Researcher: The target is an FCP1 homology domain-containing protein from Methanobrevibacter, possibly just one domain: MEIPKDKIILLDLNYTLIANSKEIRTMPLDKKIKSQKYETDLINLIKDNYVILITASPYRRSYKILRDIKEKTGFEPNESFWNFGRQPPALKKYWMENEVIPQHGDDGDKYLAIESNPATIRMYKKLGIEARPKGDFI

The starting antibody Fv, numbered sequentially along each chain, is: VH: EVQLVESGGGLVQPGGSLRLSCAASGFDVNWHFIHWVRQAPGKGLEWVAKILAKFKTTYYADSVKGRFTISADTSKNTAYLQMNSLRAEDTAVYYCSRVDTLALGRYFLYWGQGTLVTVSS VL: DIQMTQSPSSLSASVGDRVTITCRASQDILFFLAWYQQKPGKAPKLLIYSADFLESGVPSRFSGSRSGTDFTLTISSLQPEDFATYYCQQYVGGPPYTFGQGTKVEIK

Backbone model:
Amino acid sequence: MEIPKDKIILLDLNYTLIANSKEIRTMPLDKKIKSQKYETDLINLIKDNYVILITASPYRRSYKILRDIKEKTGFEPNESFWNFGRQPPALKKYWMENEVIPQHGDDGDKYLAIESNPATIRMYKKLGIEARPKGDFI
Amino acid sequence: EVQLVESGGGLVQPGGSLRLSCAASGFDVNWHFIHWVRQAPGKGLEWVAKILAKFKTTYYADSVKGRFTISADTSKNTAYLQMNSLRAEDTAVYYCSRVDTLALGRYFLYWGQGTLVTVSS
Amino acid sequence: DIQMTQSPSSLSASVGDRVTITCRASQDILFFLAWYQQKPGKAPKLLIYSADFLESGVPSRFSGSRSGTDFTLTISSLQPEDFATYYCQQYVGGPPYTFGQGTKVEIK
């Protein structure tokens, strides 16, 4: 299934861009980032879109994780938003209402969310945004 | 290397017009917000406008809305600030700037050298 | 609009001094605060982003901290090249991105 190039992609990290989240879940932090593998098929599908990474991962890890993604795959999101101390979906709702929508507009048809968390998918739907798990595309 | 070079500043009378240019290199303006930030002599910094060329998305500070127009020519990798109905309070050094794309938001990492606009009769 | 209140507006200090500059936001901005250094006739230079992350190439004598809506830039041992004007800037949400009024650090 093809994604229109004018969609802004709202990309989840864990269980979405990270291919092996289940396998590394119990690893110590230092080993976890080192062992992370990424969905290159998903990257290839969205690399020509404007991509906003929105993740429950803590913001203090952001530099290390973004560097790791770039070093292993060459991929860089256009923007990213990280966890400052809330649980999803409230975390991602905050980012949508206070950062993404003010910057890019409130027309839900501009966006496509690729997301793993069912509560977050429902939150996106309430904003008029299509939200689907990575398995619908790869 | 990301570089930004402003040009087009000068002396203009109140009510006049001027167009500033921001020539970018080391990145594609189509994929990044380009900002204008100004600084009146002896004063602090004021954000003015931004554009994302890919979607033609523009935003303006209230102080310039209706008088200034930000645009981009992606074939020249250049952003522009068309300034109309200029006032004495628009006198400032105008910087173009790009934010950091790697993490954590819209802080201004890359700055040009600035171009001076003087509005005086 | 979010107002950023810097203090002091100016200070005089000697080489080797510990210098502290504060910035207060009029509402919660989380960690979305940057610090800039500006020397006369030059563009601002980013020092600190996300309240306490040191930009690459910036000396380790610079540090930032956050307590609620109060933010602090500290220079642990002032050097001759640190005499400049310093600005904080919030970048939470959409525009406008507002700056503090500036703090001029002068030689005593």
């Amino acid at each position: 299934m093809e994604i229109p190039k004018d969609k802004i992609i709202l990309l989840d990290l864990n269980y979405t861009l990270i291919a092996n989240s289940k396998e590394i879940r119990t690893m110590p932090l230092d080993k976890k980032i080192k062992s992370q593998k990424y969905e290159t098929d998903l990257i290839n599908l969205i690399k020509d879109n404007y991509v906003i990474l929105i993740t429950a991962s803590p913001y203090r890890r952001s530099y290390k994780i973004l560097r790791d993604i770039k070093e292993k795959t060459g991929f860089e999101p256009n923007e990213s938003f990280w966890n400052f101390g809330r649980q999803p979906p409230a975390l991602k709702k905050y980012w949508m209402e206070n950062e993404v929508i003010p910057q890019h507009g409130d027309d839900g048809d501009k966006y496509l969310a690729i997301e793993s968390n069912p509560a977050t998918i429902r939150m996106y739907k309430k904003l008029g945004i299509e939200a689907r798990p990575k398995g619908d595309f790869i | 290397e990301v570089q930004l070079v402003e040009s087009g500043g000068g002396l203009v009378q109140p009510g006049g017009s001027l167009r500033l240019s921001c020539a970018a290199s080391g990145f594609d303006v189509n994929w990044h917000f380009i900002h204008w930030v100004r600084q009146a002599p002896g004063k602090g910094l004021e954000w003015v406008a931004k554009i994302l060329a890919k979607f033609k998305t523009t935003y303006y500070a209230d102080s310039v809305k209706g008088r200034f127009t930000i645009s981009a020519d992606t074939s020249k990798n250049t952003a522009y600030l068309q300034m109309n109905s200029l006032r004495a309070e628009d006198t400032a050094v105008y910087y173009c700037s790009r934010v950091d794309t790697l993490a954590l938001g819209r802080y201004f990492l890359y700055w040009g050298q600035g171009t001076l606009v003087t509005v005086s009769s | 609009d979010i107002q950023m209140t810097q203090s002091p507006s100016s200070l005089s200090a000697s080489v080797g001094d510990r210098v502290t500059i504060t910035c207060r936001a009029s509402q919660d901005i989380l960690f979305f605060l940057a610090w800039y250094q500006q020397k006369p006739g030059k563009a601002p230079k980013l020092l600190i982003y996300s309240a306490d992350f040191l930009e690459s190439g910036v000396p380790s004598r610079f540090s930032g901290s956050r307590s609620g809506t109060d933010f602090t830039l500290t220079i642990s041992s002032l050097q001759p090249e640190d005499f400049a004007t310093y600005y904080c800037q919030q970048y939470v949400g959409g525009p406008p991105y507002t700056f503090g009024q500036g703090t001029k650090v002068e030689i005593k």

How does it sit?

Modeller: Every structure and binding outcome here is a prediction, with no measurement behind it. Heavy W31, L52 and F55 gather around target Y50, while heavy R106 pairs with target E79 and E99. Light L30, F31, F32 and F53 cover an aromatic patch comprising target Y59, F84, Y94 and W95. Both chains hydrogen-bond to target Q103.

Researcher: Take heavy R106Y with light F53I. The arginine has those salt bridges, and the phenylalanine lies against target Y59 and R60. Does binding go down?

Modeller: No, predicted binding stays level, so the start remains the incumbent. The tyrosine hydrogen-bonds to target E79, perhaps partly replacing the charge pairing. The isoleucine keeps only target Y59.

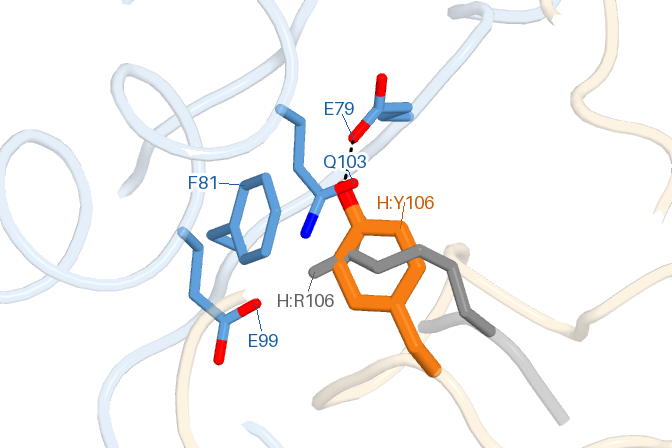
Heavy R106Y near target E79, E99 and Q103, with the old side chain gray, the new one orange and target residues blue. Only one of the repeated predictions is pictured each time, with dashes for its possible hydrogen bonds; the description keeps to bonds found in a majority of the models.

Researcher: Light F31 touches target Y59 and F84, and light G93's backbone bonds to target E99 and Q103. Would light F31V with G93L improve on the incumbent?

Modeller: No, it is a predicted lateral change and is set aside. The valine loses contact, but the leucine meets target N98 and light F32 reaches target F84, which may compensate.

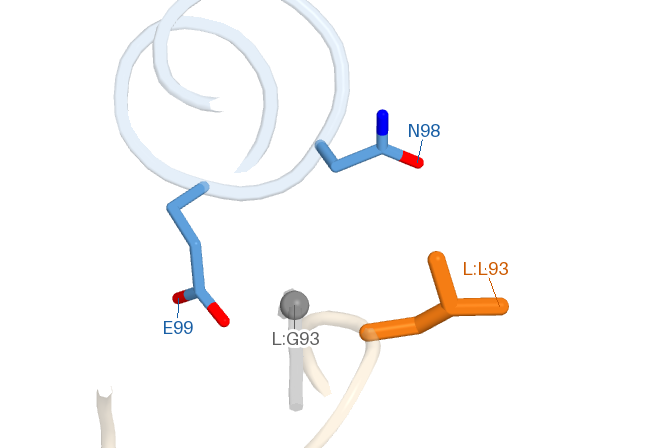
Light G93L beside target N98 and E99.

Researcher: Heavy L104 rests on target Y59 and W82, and light P95 grazes target Q103. Determine whether binding rises after heavy L104Y with light P95V.

Modeller: Yes, it rises in the prediction, making this the incumbent. The tyrosine adds target W95 to the leucine's contacts, while the valine has no stable partner. Broader aromatic packing could help, but neither mutation is isolated.

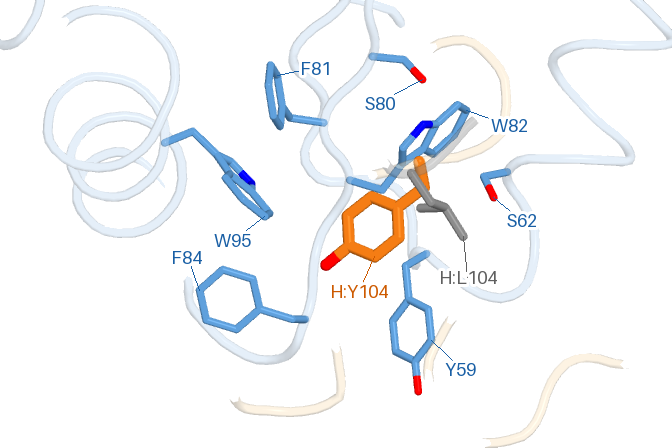
Heavy L104Y among target Y59, W82, F84 and W95.

Researcher: Judge heavy K54R and Y104L with light P96T. The lysine touches target Y50, the tyrosine has its aromatic partners, and the proline has no steady contact. Does binding drop?

Modeller: No, modelled binding climbs, and this becomes the incumbent. The arginine hydrogen-bonds to target K5's backbone. The threonine stays uninvolved, but neighbouring light V95 now meets target P102. These gains may outweigh the leucine's loss of target W95, so the tyrosine appears dispensable.

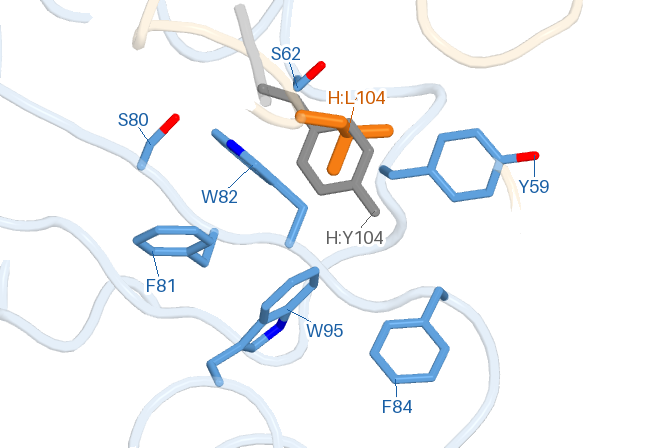
Heavy Y104L near target Y59, W82 and W95.

Researcher: Heavy T101 now bonds to the backbone of target N78 and S80. Light F31 covers target Y59 and F84, and light D52 pairs with target R60. Would heavy T101P with light F31Y and D52F disrupt binding?

Modeller: Yes, binding is predicted to suffer, and the incumbent stays. The proline and new phenylalanine lose contact, and the tyrosine only brushes its partners. Proline has neither a hydroxyl nor a backbone NH, and phenylalanine has no charge, so lost polar bonds are a plausible cause.

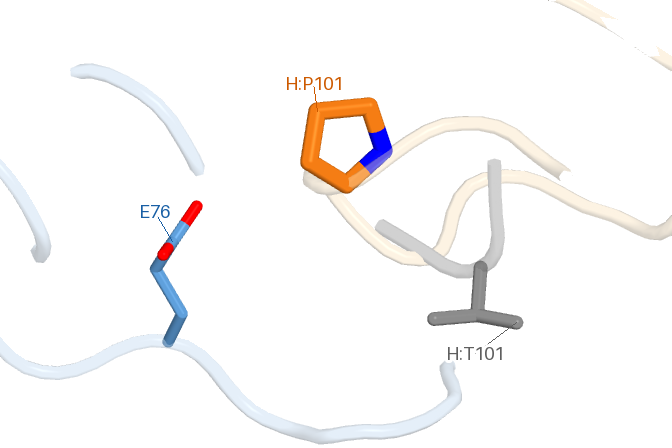
Heavy T101P near target E76, with the old binder laid onto the new pose.

Researcher: I need something at least as good as the incumbent. Light G93 bonds to target E99, light G94 skims target N98 and Q103, and light V95 touches target P102. Does light G93Y with G94H and V95Y clear that bar?

Modeller: No, it is predicted to fall far short. The histidine bonds to target P102's backbone, but neither tyrosine settles, and light L30 loses target F84 and Y94. Crowding this glycine-rich loop with rings may displace nearby packing.

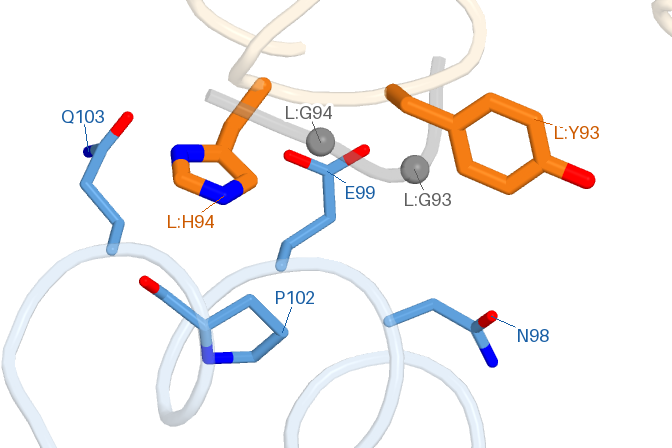
Light G94H and G93Y beside target N98, E99, P102 and Q103.

Researcher: Heavy F33 lies on target Q103 and H104, heavy T57 grazes target Q103, and heavy R106 has both salt bridges and touches target F81. After heavy F33M, T57Y and R106K, does binding go down?

Modeller: Yes, computed binding goes down, so none is kept. The methionine loses target H104, although the tyrosine picks it up. The lysine retains only target E99, suggesting that charge alone may not replace arginine's broad tip, though the other mutations could share responsibility.

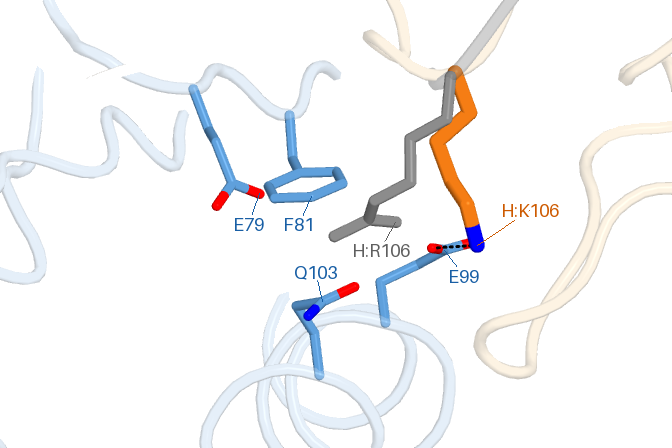
Heavy R106K near target E79, F81 and E99.

Researcher: Heavy A103 brushes target S62, L66 and S80, heavy L109 has no regular contact, and light F31 covers target Y59 and F84. Would heavy A103L and L109E with light F31I be an improvement?

Modeller: No, the predicted change is lateral, leaving the incumbent in place. The new leucine sits against target S62 and Y63, the glutamate finds no partner, and the isoleucine gives up target F84. Gain and loss may cancel.

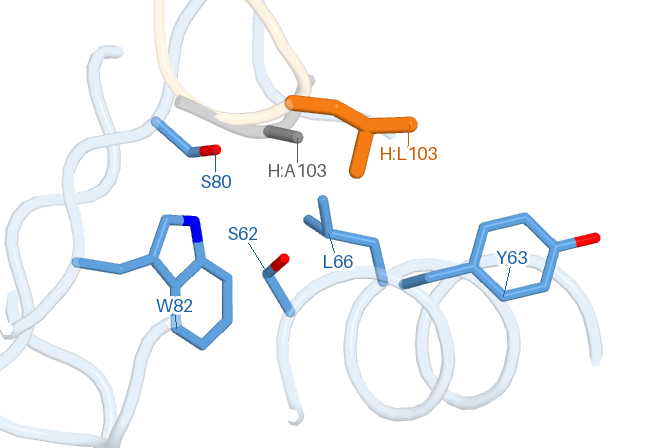
Heavy A103L among target S62, Y63 and L66.

Researcher: Heavy L104 touches target Y59 and W82, light F31 touches target Y59 and F84, and light G93 bonds to target E99. Does binding rise after heavy L104F with light F31G and G93P?

Modeller: No, it is expected to fall, and the variant is dropped. The new phenylalanine adds target F84 and W95, and the proline lies against target Y94, W95, N98 and E99. But light 31 loses contact and light 93 loses its hydrogen bond, which may matter more than the added packing.

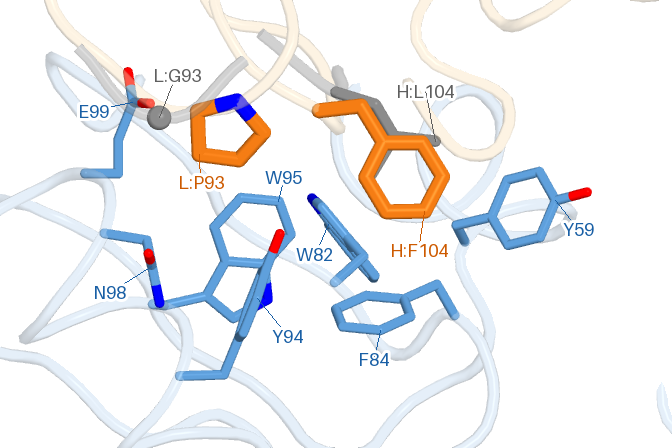
Heavy L104F and light G93P near target Y59, W82, F84, W95 and E99.

Researcher: Judge heavy L104M with light F31Y, replacing two of those same residues on the aromatic patch. Does binding drop?

Modeller: No, it holds steady in the model, and the incumbent stands. Both keep their predecessors' partners, as suits similar side chains. Light F31Y alone therefore seems unlikely to explain the setback alongside heavy T101P and light D52F.

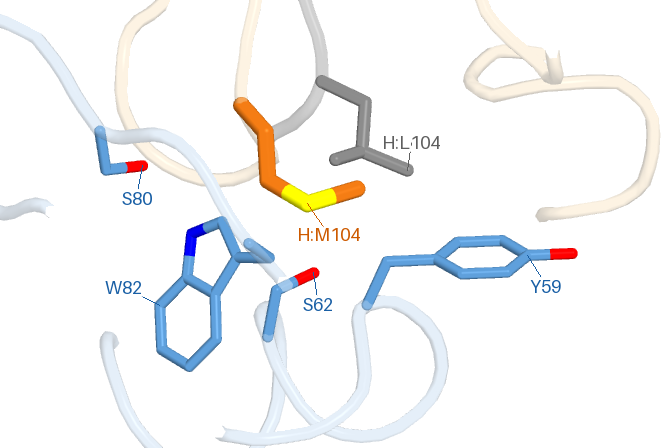
Heavy L104M beside target Y59 and W82.

Researcher: Heavy W31 rests on target N49 and Y50, heavy L52 also touches target Y50, and heavy A103 has only glancing contacts. Would heavy W31Y, L52E and A103G disrupt binding?

Modeller: Yes, severely by prediction, so they are discarded. The tyrosine and glycine make backbone bonds to target N78 and S80 respectively, but the tryptophan's packing is gone. The glutamate still lies on target Y50, where partly burying a charge is probably costly.

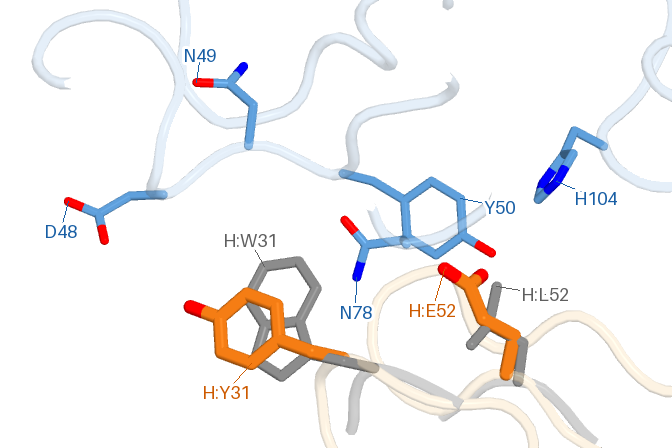
Heavy W31Y and L52E around target D48, N49, Y50 and N78.

Researcher: Does heavy A103S with R106L at least match the incumbent? It replaces that loosely placed alanine and the arginine bridging target E79 and E99.

Modeller: No, predicted binding falls short. The serine meets target Y63, but the leucine only skims target E99 and Q103. Leaving the acidic patch without a polar partner is the likelier cause.

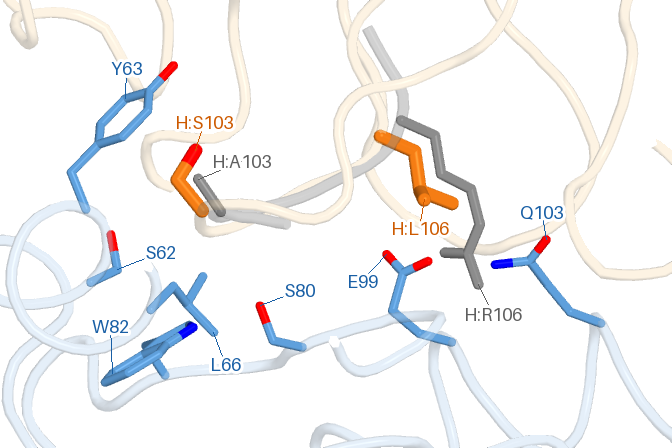
Heavy A103S and R106L with target Y63, E99 and Q103.

Researcher: Heavy V99 has no steady contact, heavy A103 brushes target S62, L66 and S80, and light Y91 grazes target E99. After heavy V99P and A103L with light Y91N, does binding go down?

Modeller: No, predicted binding goes up, giving a new incumbent. The leucine rests on target Y63, while the proline and asparagine have no stable partners. Heavy T101 bonds to target E76, and heavy L104 trades target W82 for a backbone bond with target S80. Heavy R106 loses target E79. Since heavy A103L also appeared in a level variant, reshaping of the loop may contribute.

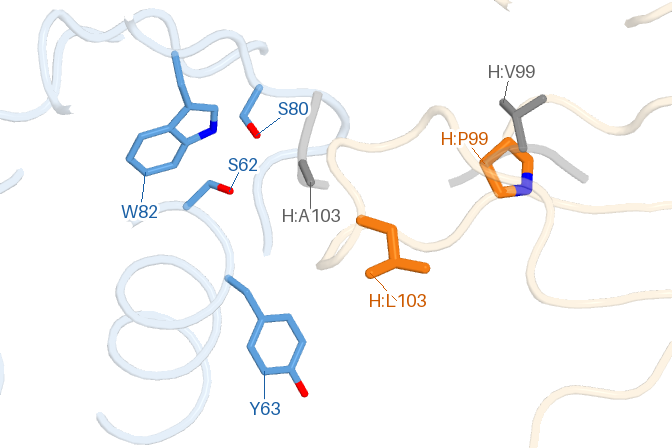
Heavy A103L and V99P with target S62, Y63, S80 and W82.

Researcher: Heavy F33 covers target Q103 and H104, and heavy R106 still pairs with target E99. Would heavy F33L with R106W improve on the incumbent?

Modeller: No, it is a large predicted setback. The leucine loses contact, and the tryptophan rests on target F81 without replacing the salt bridge. Contacts with target D6, L66 and N78 also disappear, suggesting a wider disturbance.

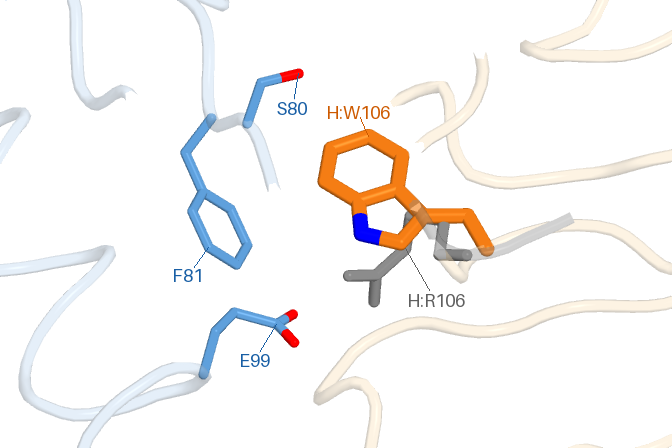
Heavy R106W near target S80, F81 and E99.

Researcher: Which design comes out best?

Modeller: The one carrying heavy K54R, V99P and A103L with light Y91N, P95V and P96T. It is predicted to bind far better than the start, with a confidently modelled interface: VH: EVQLVESGGGLVQPGGSLRLSCAASGFDVNWHFIHWVRQAPGKGLEWVAKILARFKTTYYADSVKGRFTISADTSKNTAYLQMNSLRAEDTAVYYCSRPDTLLLGRYFLYWGQGTLVTVSS VL: DIQMTQSPSSLSASVGDRVTITCRASQDILFFLAWYQQKPGKAPKLLIYSADFLESGVPSRFSGSRSGTDFTLTISSLQPEDFATYYCQQNVGGVTYTFGQGTKVEIK

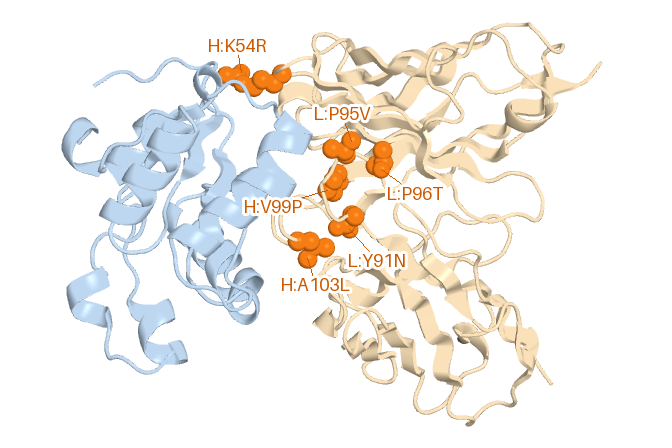
The whole final complex, with the target pale blue, the binder pale orange and side chains differing from the start as orange spheres.

Researcher: What does this target want from a binder?

Modeller: The predictions favor aromatic and hydrophobic packing around target Y50 from heavy W31, L52 and F55, and heavy F33 against target Q103 and H104. Leucines at heavy 102 and 103 suit target Y63, while light L30, F31, F32 and F53 cover the aromatic patch. The favored polar links are heavy R106 to target E99, light D52 to target R60, heavy R54 to target K5's backbone, heavy T101 to target E76, and heavy K50 and Y59 to target Q103.

Heavy 104 and light 31 tolerate several hydrophobic side chains. Although mutations were combined, the predictions argue against a charge at heavy 52, proline at heavy 101, leucine or tryptophan at heavy 106, and several bulky rings across light 93 to 95.